# Minibinder interface review: a Streptomyces phosphopantetheine-binding protein

The target is a phosphopantetheine-binding protein from Streptomyces, or possibly one domain of it.

Target sequence: VDRARLPAPAALALTGGRPPAGRREELLCRLFAETLGTGVEQVGADDDFFALGGDSIRSIRLVGRAKRAGVRFTPADVFVHRTAAAL

Starting binder sequence: SELAREIEEIARKLERLVERLERNGGIEDWDRDDAEDAYEQAEELLEEVEERRARVRGNPAKREYLELARIELRMMKDALKRLLERLDDDDDQ

Predicted complex (target, then binder):
Amino acid sequence: VDRARLPAPAALALTGGRPPAGRREELLCRLFAETLGTGVEQVGADDDFFALGGDSIRSIRLVGRAKRAGVRFTPADVFVHRTAAAL
Amino acid sequence: SELAREIEEIARKLERLVERLERNGGIEDWDRDDAEDAYEQAEELLEEVEERRARVRGNPAKREYLELARIELRMMKDALKRLLERLDDDDDQ
Repeated sequence: VDRARLPAPAALALTGGRPPAGRREELLCRLFAETLGTGVEQVGADDDFFALGGDSIRSIRLVGRAKRAGVRFTPADVFVHRTAAAL
Repeated sequence: SELAREIEEIARKLERLVERLERNGGIEDWDRDDAEDAYEQAEELLEEVEERRARVRGNPAKREYLELARIELRMMKDALKRLLERLDDDDDQ
């Protein structure tokens, strides 16, 4: 087994799943984190918004924050697609 | 379509209510009236969507459209219910 992980700066960030690729995924992961009240390092591009603690009100907040950032989708889109990568 | 416009009207009301909750830490009595009105609108539209969905035959695109409308209306209705419950919980003393 390897020992490279003993200085563990943010182990939860390393377990946050796939890092975002590209500007859209980076923006959406930040919007997820802002909406959920968590660190952006804890949000991977394939992480399910609802598994991270999202709900119906937080979905509405996410939609509103995305609109102000120039990205448009609906609460139904959040339910159907769930992740920053799929959105 | 008329259904899409009615859904968007509810969505705008709900977005404003959620923004006020975020900004102010709560909503006012006038906001309760808006939330109750939006909830009733969402219930009426959901019933209409369910009726239209039951009548759809051999049209997958229309069935998908109605399913997305159903999902959005149920999510908005749930959010409105949760907002209204927060007001009731604050007064439940």

All structures and binding effects described here are computed, and none has been measured.

## Binder helices 1 and 3 against the target's charged residues

Trial 1 makes the binder mutations E15->L, E72->D and M75->F. In the starting design, E15 forms a salt bridge with target K67, E72 grazes target T74, P75 and A76, and M75 rests against target F50, P75 and F79. The modelled interaction gets weaker, so the starting design remains the parent sequence. The variant has no reliable placement on the target. A rigid ring may fit less easily than methionine, but the other mutations could equally be responsible.

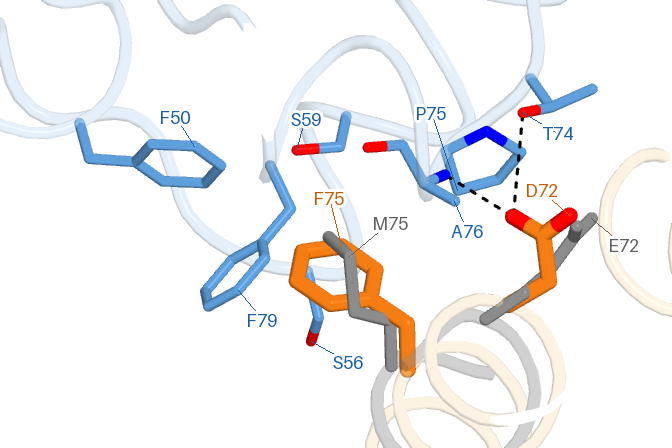
Binder M75->F and E72->D near target F50, T74, P75 and F79, with old side chains gray, new ones orange and target residues blue. Each close-up shows one of several predicted models, with close polar atoms joined by dashes; the text goes by what most predictions agree on, which may be fewer bonds.

Trial 2 combines R12->E, E22->D and R53->L. Binder E22 forms salt bridges with target R61 and R65, while R12 and R53 make no lasting contact. The modelled interaction gets stronger, and this variant becomes the parent sequence. D22 keeps the bridge to target R61 and also lies against it, while E12 and L53 stay unengaged. The shorter acid may sit more snugly, or removing two arginines may suit this positively charged part of the target.

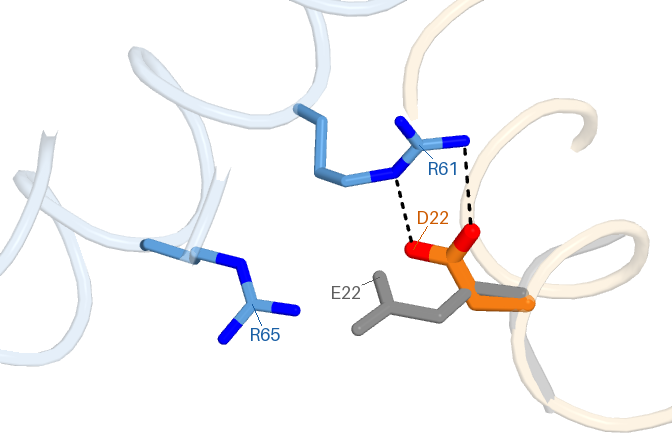
Binder E22->D beside target R61 and R65.

Trial 3 introduces E15->K, E72->Q, D78->N and R82->M. Binder E15 pairs with target K67, E72 touches target P75, D78 hydrogen-bonds to target S56, and R82 bridges to target D55 while leaning on I57. The result is a much weaker modelled interaction, and the parent sequence is kept. No dependable complex emerges. Removing three acids and placing a lysine near target K67 plausibly spoils the charge match.

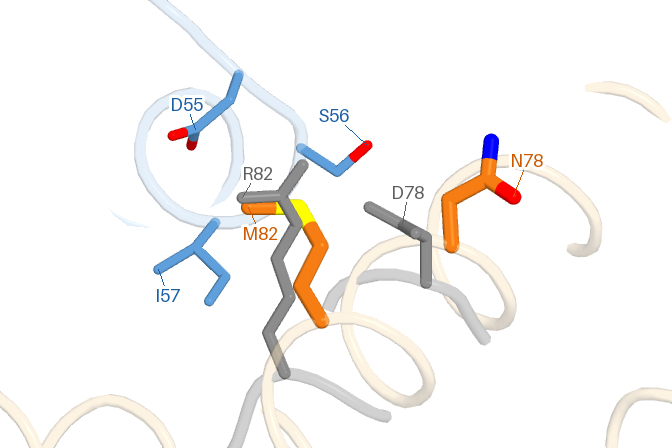
Binder R82->M and D78->N near target D55, S56 and I57.

In trial 4, E15->S replaces the partner of target K67, and L21->R replaces a leucine that skims target I57 and R61. The modelled interaction weakens, and neither mutation is retained. Binder S15 only brushes target I60 and R21 lies near target R61, although binder R82 adds packing against target D55. Repulsion between the arginines and an uncompensated lost salt bridge are both likely costs.

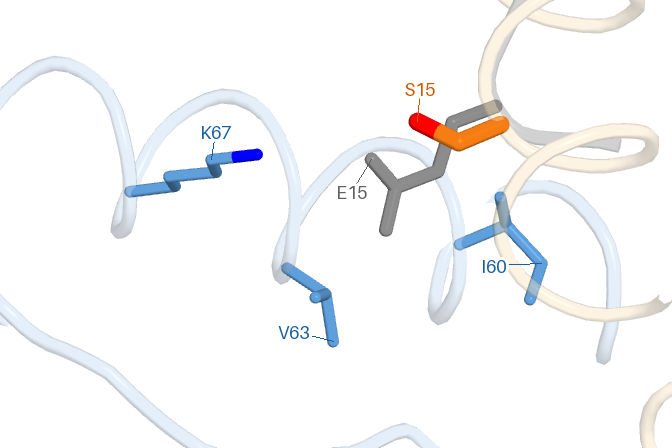
Binder E15->S near target I60, V63 and K67.

Trial 5 tests E15->S, D22->R, E72->I and A79->R. Binder E15 and D22 pair with target K67 and R61, and E72 meets target P75. Binder A79 nestles against target S56 and I57, with a backbone hydrogen bond to S56. The modelled interaction gets far weaker, leaving the parent sequence in place. The variant's position is uncertain, but arginine could repel target R61 from position 22 and crowd the interface at position 79.

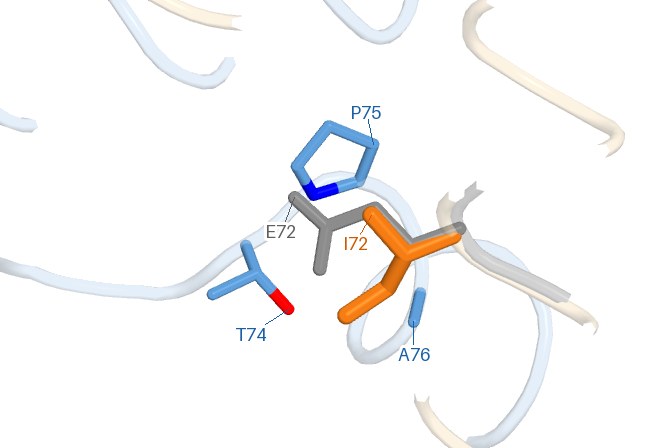
Binder E72->I near target T74, P75 and A76, with the variant overlaid on the earlier design's pose.

Trial 6 brings together E15->R, I71->A and D78->E. The original residues respectively pair with target K67, cover target A76 and F79, and hydrogen-bond to target S56. This set greatly weakens the modelled interaction and is dropped. Without a trustworthy structure, the explanation is tentative: reversed charge, lost hydrophobic surface and a longer hydrogen-bond acceptor could each contribute.

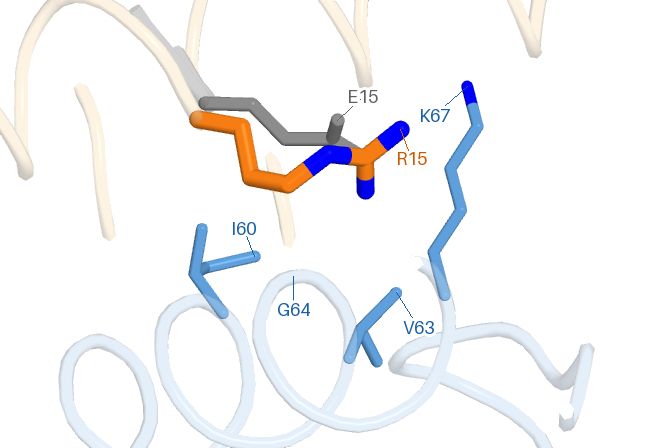
Binder E15->R near target I60, V63, G64 and K67.

## Packing around target I57, I60 and P75

Trial 7 pairs M75->V with R82->K. Binder M75 contacts target F50, P75 and F79, while R82 bridges to target D55 and lies along I57. The modelled interaction strengthens, and both mutations enter the parent sequence. V75 still meets target P75 and F79, and K82 still meets target I57, but the F50 contact and D55 bridge are gone. The contacts alone do not explain the gain, though smaller side chains may let helix 3 settle more comfortably.

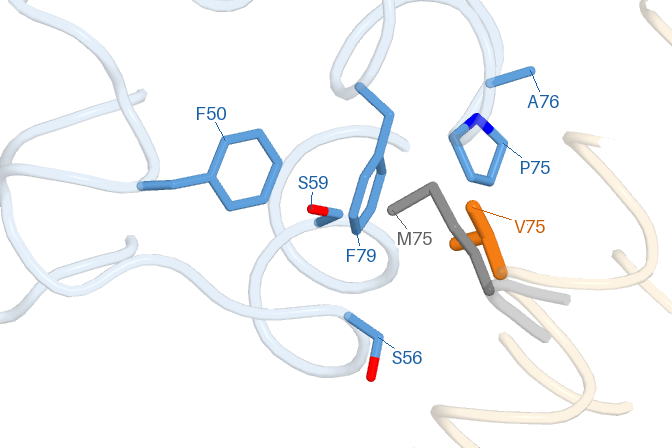
Binder M75->V among target F50, S56, P75 and F79.

Trial 8 applies E15->R, E19->W, D22->E and L83->F. The three binder acids form salt bridges with target K67, R68 and R61, respectively, and L83 sits against target I57. A large drop in modelled strength follows, so the parent sequence stands. The prediction settles on no clear arrangement. Replacing two acids that face basic residues is a plausible cause, perhaps compounded by the bulk of the new rings.

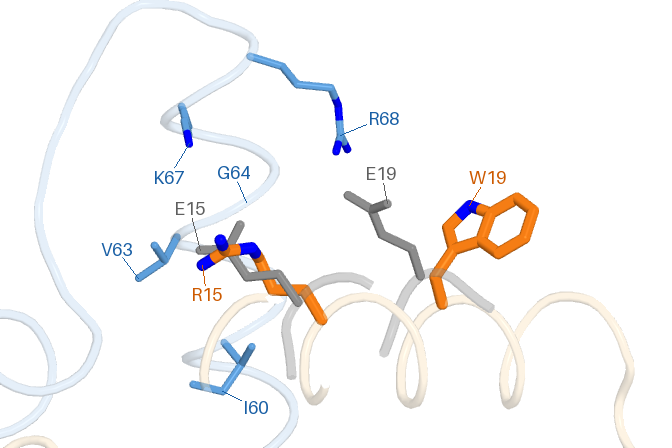
Binder E15->R and E19->W near target G64, K67 and R68.

Trial 9 makes D22->E, A79->I and L83->I. Binder D22 pairs with target R61, A79 fits against target S56 and I57, and L83 also touches I57. The modelled interaction is much weaker, and the variant is set aside. Its contacts cannot be assigned reliably. Branched isoleucine may need more room than position 79 offers, since the binder approaches target S56 closely enough there for a backbone hydrogen bond.

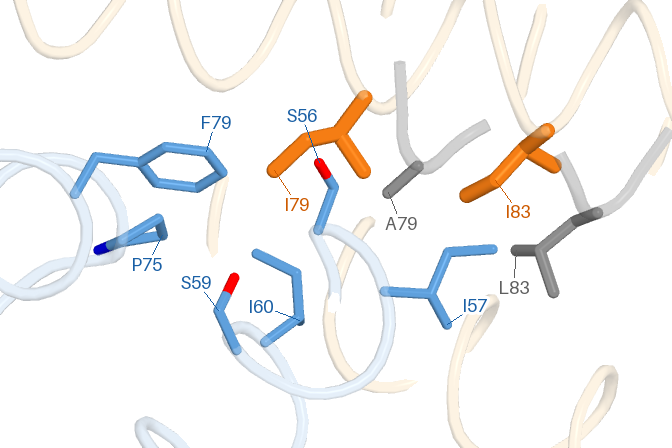
Binder A79->I and L83->I near target S56, I57 and I60.

Trial 10 combines L14->I, E72->V, M76->Q and L83->Q. Binder L14 rests on target I60, which M76 only grazes, while E72 meets target A76 and L83 meets target I57. Together they weaken the modelled interaction sharply, and none is kept. No convincing binding geometry results. The polar glutamines may erode hydrophobic packing, and isoleucine and valine, which branch near the backbone, may fit these sites poorly.

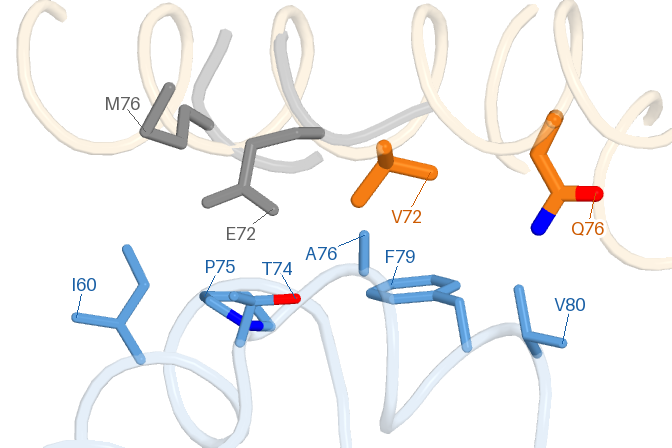
Binder E72->V and M76->Q near target I60, T74, P75 and A76.

Trial 11 introduces A11->L, E15->I, E47->D and D88->E. Of these binder residues, only E15 has a persistent contact, its salt bridge with target K67. The modelled interaction gets stronger, making this the new parent sequence. L11 reaches target P75, I15 lies against target G64, and binder E12, acquired in trial 2, takes over the K67 bridge. D47 and E88 remain unengaged. Helix 1 probably benefits from adding hydrophobic contact while preserving the charge pair, although no single mutation can be credited.

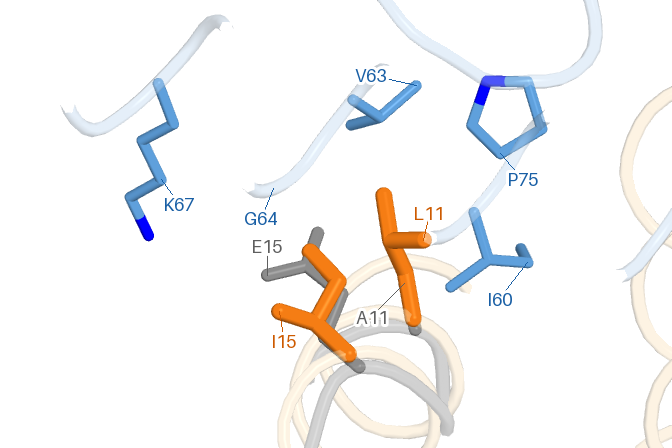
Binder E15->I and A11->L near target G64, K67 and P75.

## Contacts around target S56, G64 and T74

Trial 12 tests A79->V and K82->E. Both original residues touch target I57, and A79 also has its packing and backbone hydrogen bond with target S56. The modelled interaction comes out weaker, so the parent sequence is unchanged. V79 contacts target S56 and I60, E82 retains I57, and binder E72 shifts its packing from target P75 to T74. Both hydrogen bonds to S56, from binder positions 78 and 79, disappear. Valine may displace the helix, and an acid near target D55 may add a penalty.

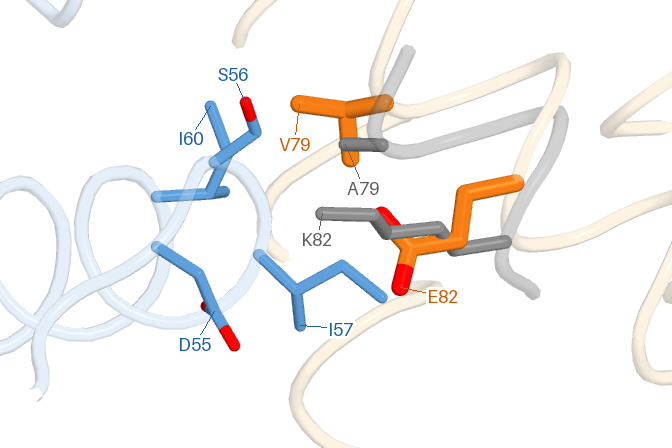
Binder A79->V and K82->E near target D55, S56, I57 and I60.

Trial 13 makes E8->D, D33->R, A35->L and E72->S. Binder E8 brushes target R72, while D33 and A35 have no regular target partner. Binder E72 lies against target P75 and A76 and hydrogen-bonds to T74 and the A76 backbone. Modelled strength stays about the same, and the parent sequence is retained. S72 preserves the P75 contact and backbone bond, while the other new residues make no lasting contact. Binder L68 gains packing with target A76 as V75 loses target F79, so small changes may cancel.

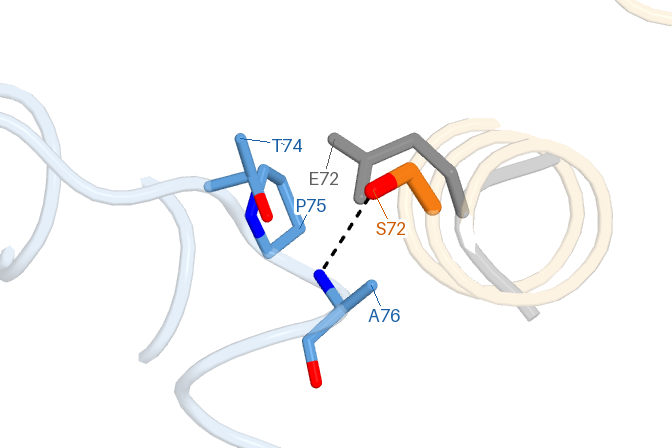
Binder E72->S beside target T74, P75 and A76.

In trial 14, E8->Y replaces a residue that lightly touches target R72, and I15->F replaces the one covering target G64. The modelled interaction gets weaker, and both are discarded. Y8 merely skims target K67. F15 spreads across target I60, V63 and G64, but binder V75 loses a contact with target S56 that the parent sequence has. The larger ring may gain local contact by tilting helix 3 away.

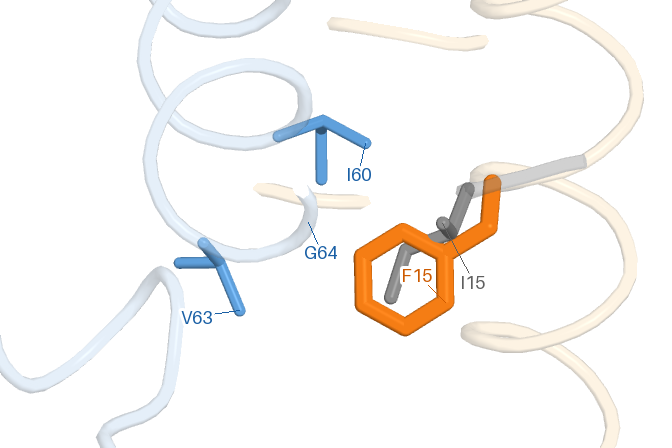
Binder I15->F near target I60, V63 and G64.

Trial 15 applies E12->K, E72->K, A79->P and K82->N. Binder E12 pairs with target K67, E72 engages target T74 through A76, A79 meets target S56 and I57, and K82 leans on I57. The modelled interaction loses strength, so the parent sequence stays. K12 and K72 only graze the target, binder P79 meets target S56 and I60, and N82 keeps I57. Packing shifts at binder L11, I71 and V75, and both S56 hydrogen bonds vanish. Lost polar contacts probably matter, and proline may distort the helix.

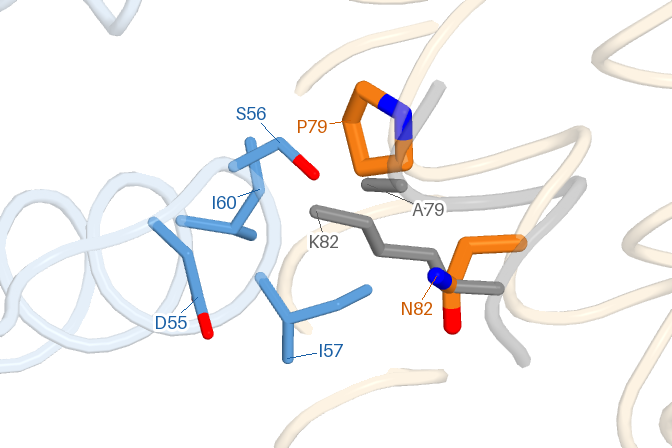
Binder A79->P and K82->N near target D55, S56, I57 and I60.

## Binder helix 3 along target P75, A76 and F79

Trial 16 combines L68->A, A69->S and E72->S. Binder L68 brushes target A76 and V80, A69 has no consistent contact, and E72 engages target T74 through A76. The modelled interaction is essentially unchanged, and the mutations are not carried forward. A68 still skims target A76, and S69 stays unengaged. As in trial 13, S72 keeps target P75 and the A76 backbone bond, while binder V75 loses target F79. The T74 hydrogen bond therefore appears dispensable.

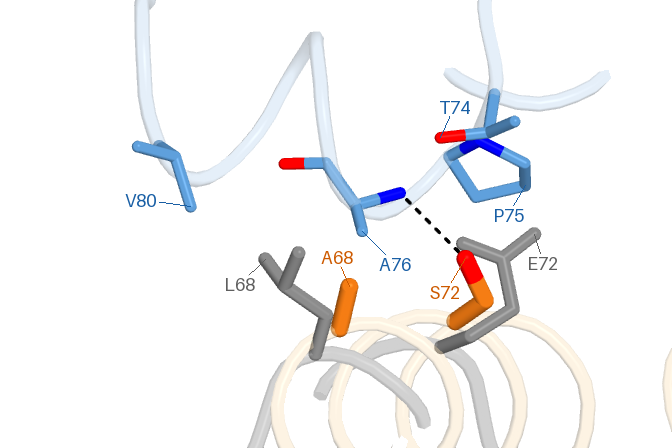
Binder E72->S and L68->A near target T74, P75, A76 and V80.

Trial 17 introduces L11->I, V75->P, M76->F and K82->I. Binder L11 touches target P75, V75 sits among target S56, P75 and F79, M76 grazes target I60, and K82 lies on target I57. The modelled interaction becomes far weaker, and the parent sequence is kept. The variant cannot be placed with confidence. Proline within helix 3 is a reasonable suspect because it cannot donate a helical hydrogen bond, but its effect is not isolated.

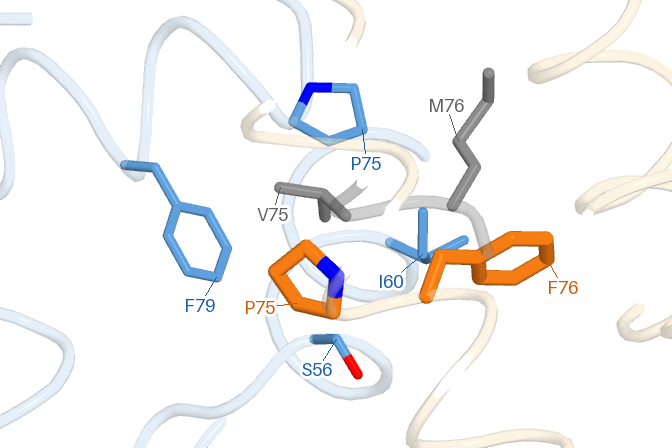
Binder V75->P and M76->F near target S56, I60, P75 and F79, with the variant overlaid on the earlier design's pose.

Trial 18 tests E19->W, D22->R, I71->M and E72->V. Binder E19 and D22 pair with target R68 and R61, I71 rests on target A76, and E72 hydrogen-bonds to target T74 and the A76 backbone. The outcome is a much weaker modelled interaction, and the set is dropped. The new contacts are unresolved, but these side chains cannot reproduce the two salt bridges or the hydrogen bonds from position 72, which may explain the loss.

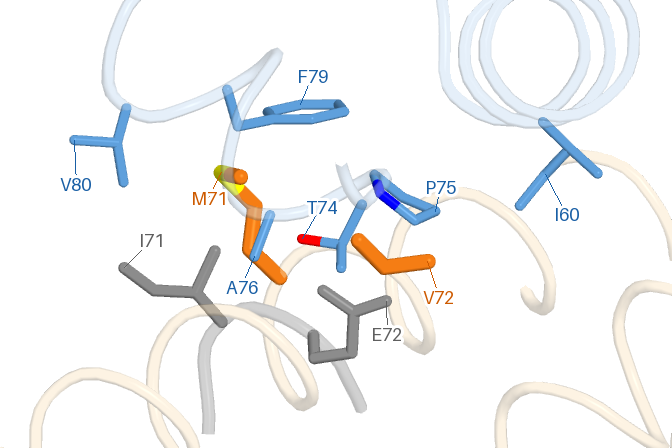
Binder E72->V and I71->M near target T74, P75, A76 and F79, with the variant overlaid on the earlier design's pose.

## The interface as a whole

The best design comes from trial 11, and its modelled interaction is much stronger than the starting design's, with a confidently predicted interface. It carries A11->L, R12->E, E15->I, E22->D, E47->D, R53->L, M75->V, R82->K and D88->E.

Final binder sequence: SELAREIEEILEKLIRLVERLDRNGGIEDWDRDDAEDAYEQAEELLDEVEERLARVRGNPAKREYLELARIELRVMKDALKKLLERLEDDDDQ

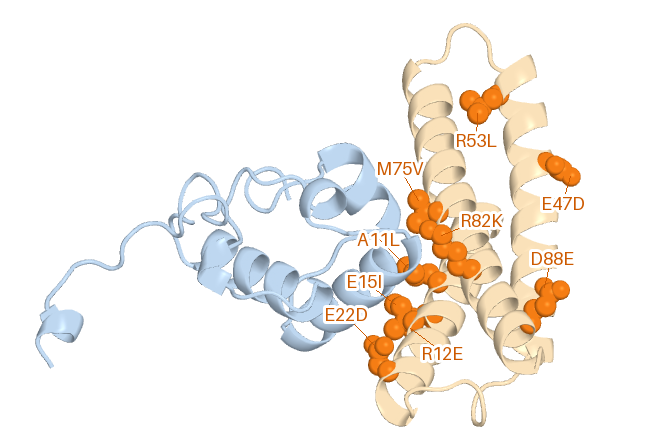
The whole final complex, with the target pale blue, the binder pale orange and side chains that differ from the start as orange spheres.

On binder helix 1, the predictions favor a hydrophobic strip bordered by acids. L11, L14, I15 and V18 cover target P75 and the surface from I57 to G64, while E12, E19 and D22 pair with target K67, R68 and R61. Position 15 suits an aliphatic side chain when position 12 supplies the acid.

On helix 3, they favor compact side chains close to the target: valine at 75 against target P75 and F79, and alanine at 79, which joins D78 in hydrogen-bonding to target S56. Binder I71 covers target A76, and K82 and L83 cover target I57. Position 72 accommodates glutamate or serine, either of which can bond to the target A76 backbone.

The predictions disfavor positive charges facing target R61 or K67, larger residues at binder position 79, proline within helix 3, and added aromatic bulk at the interface. Because every trial changes several residues, each of these preferences remains an inference from combined mutations.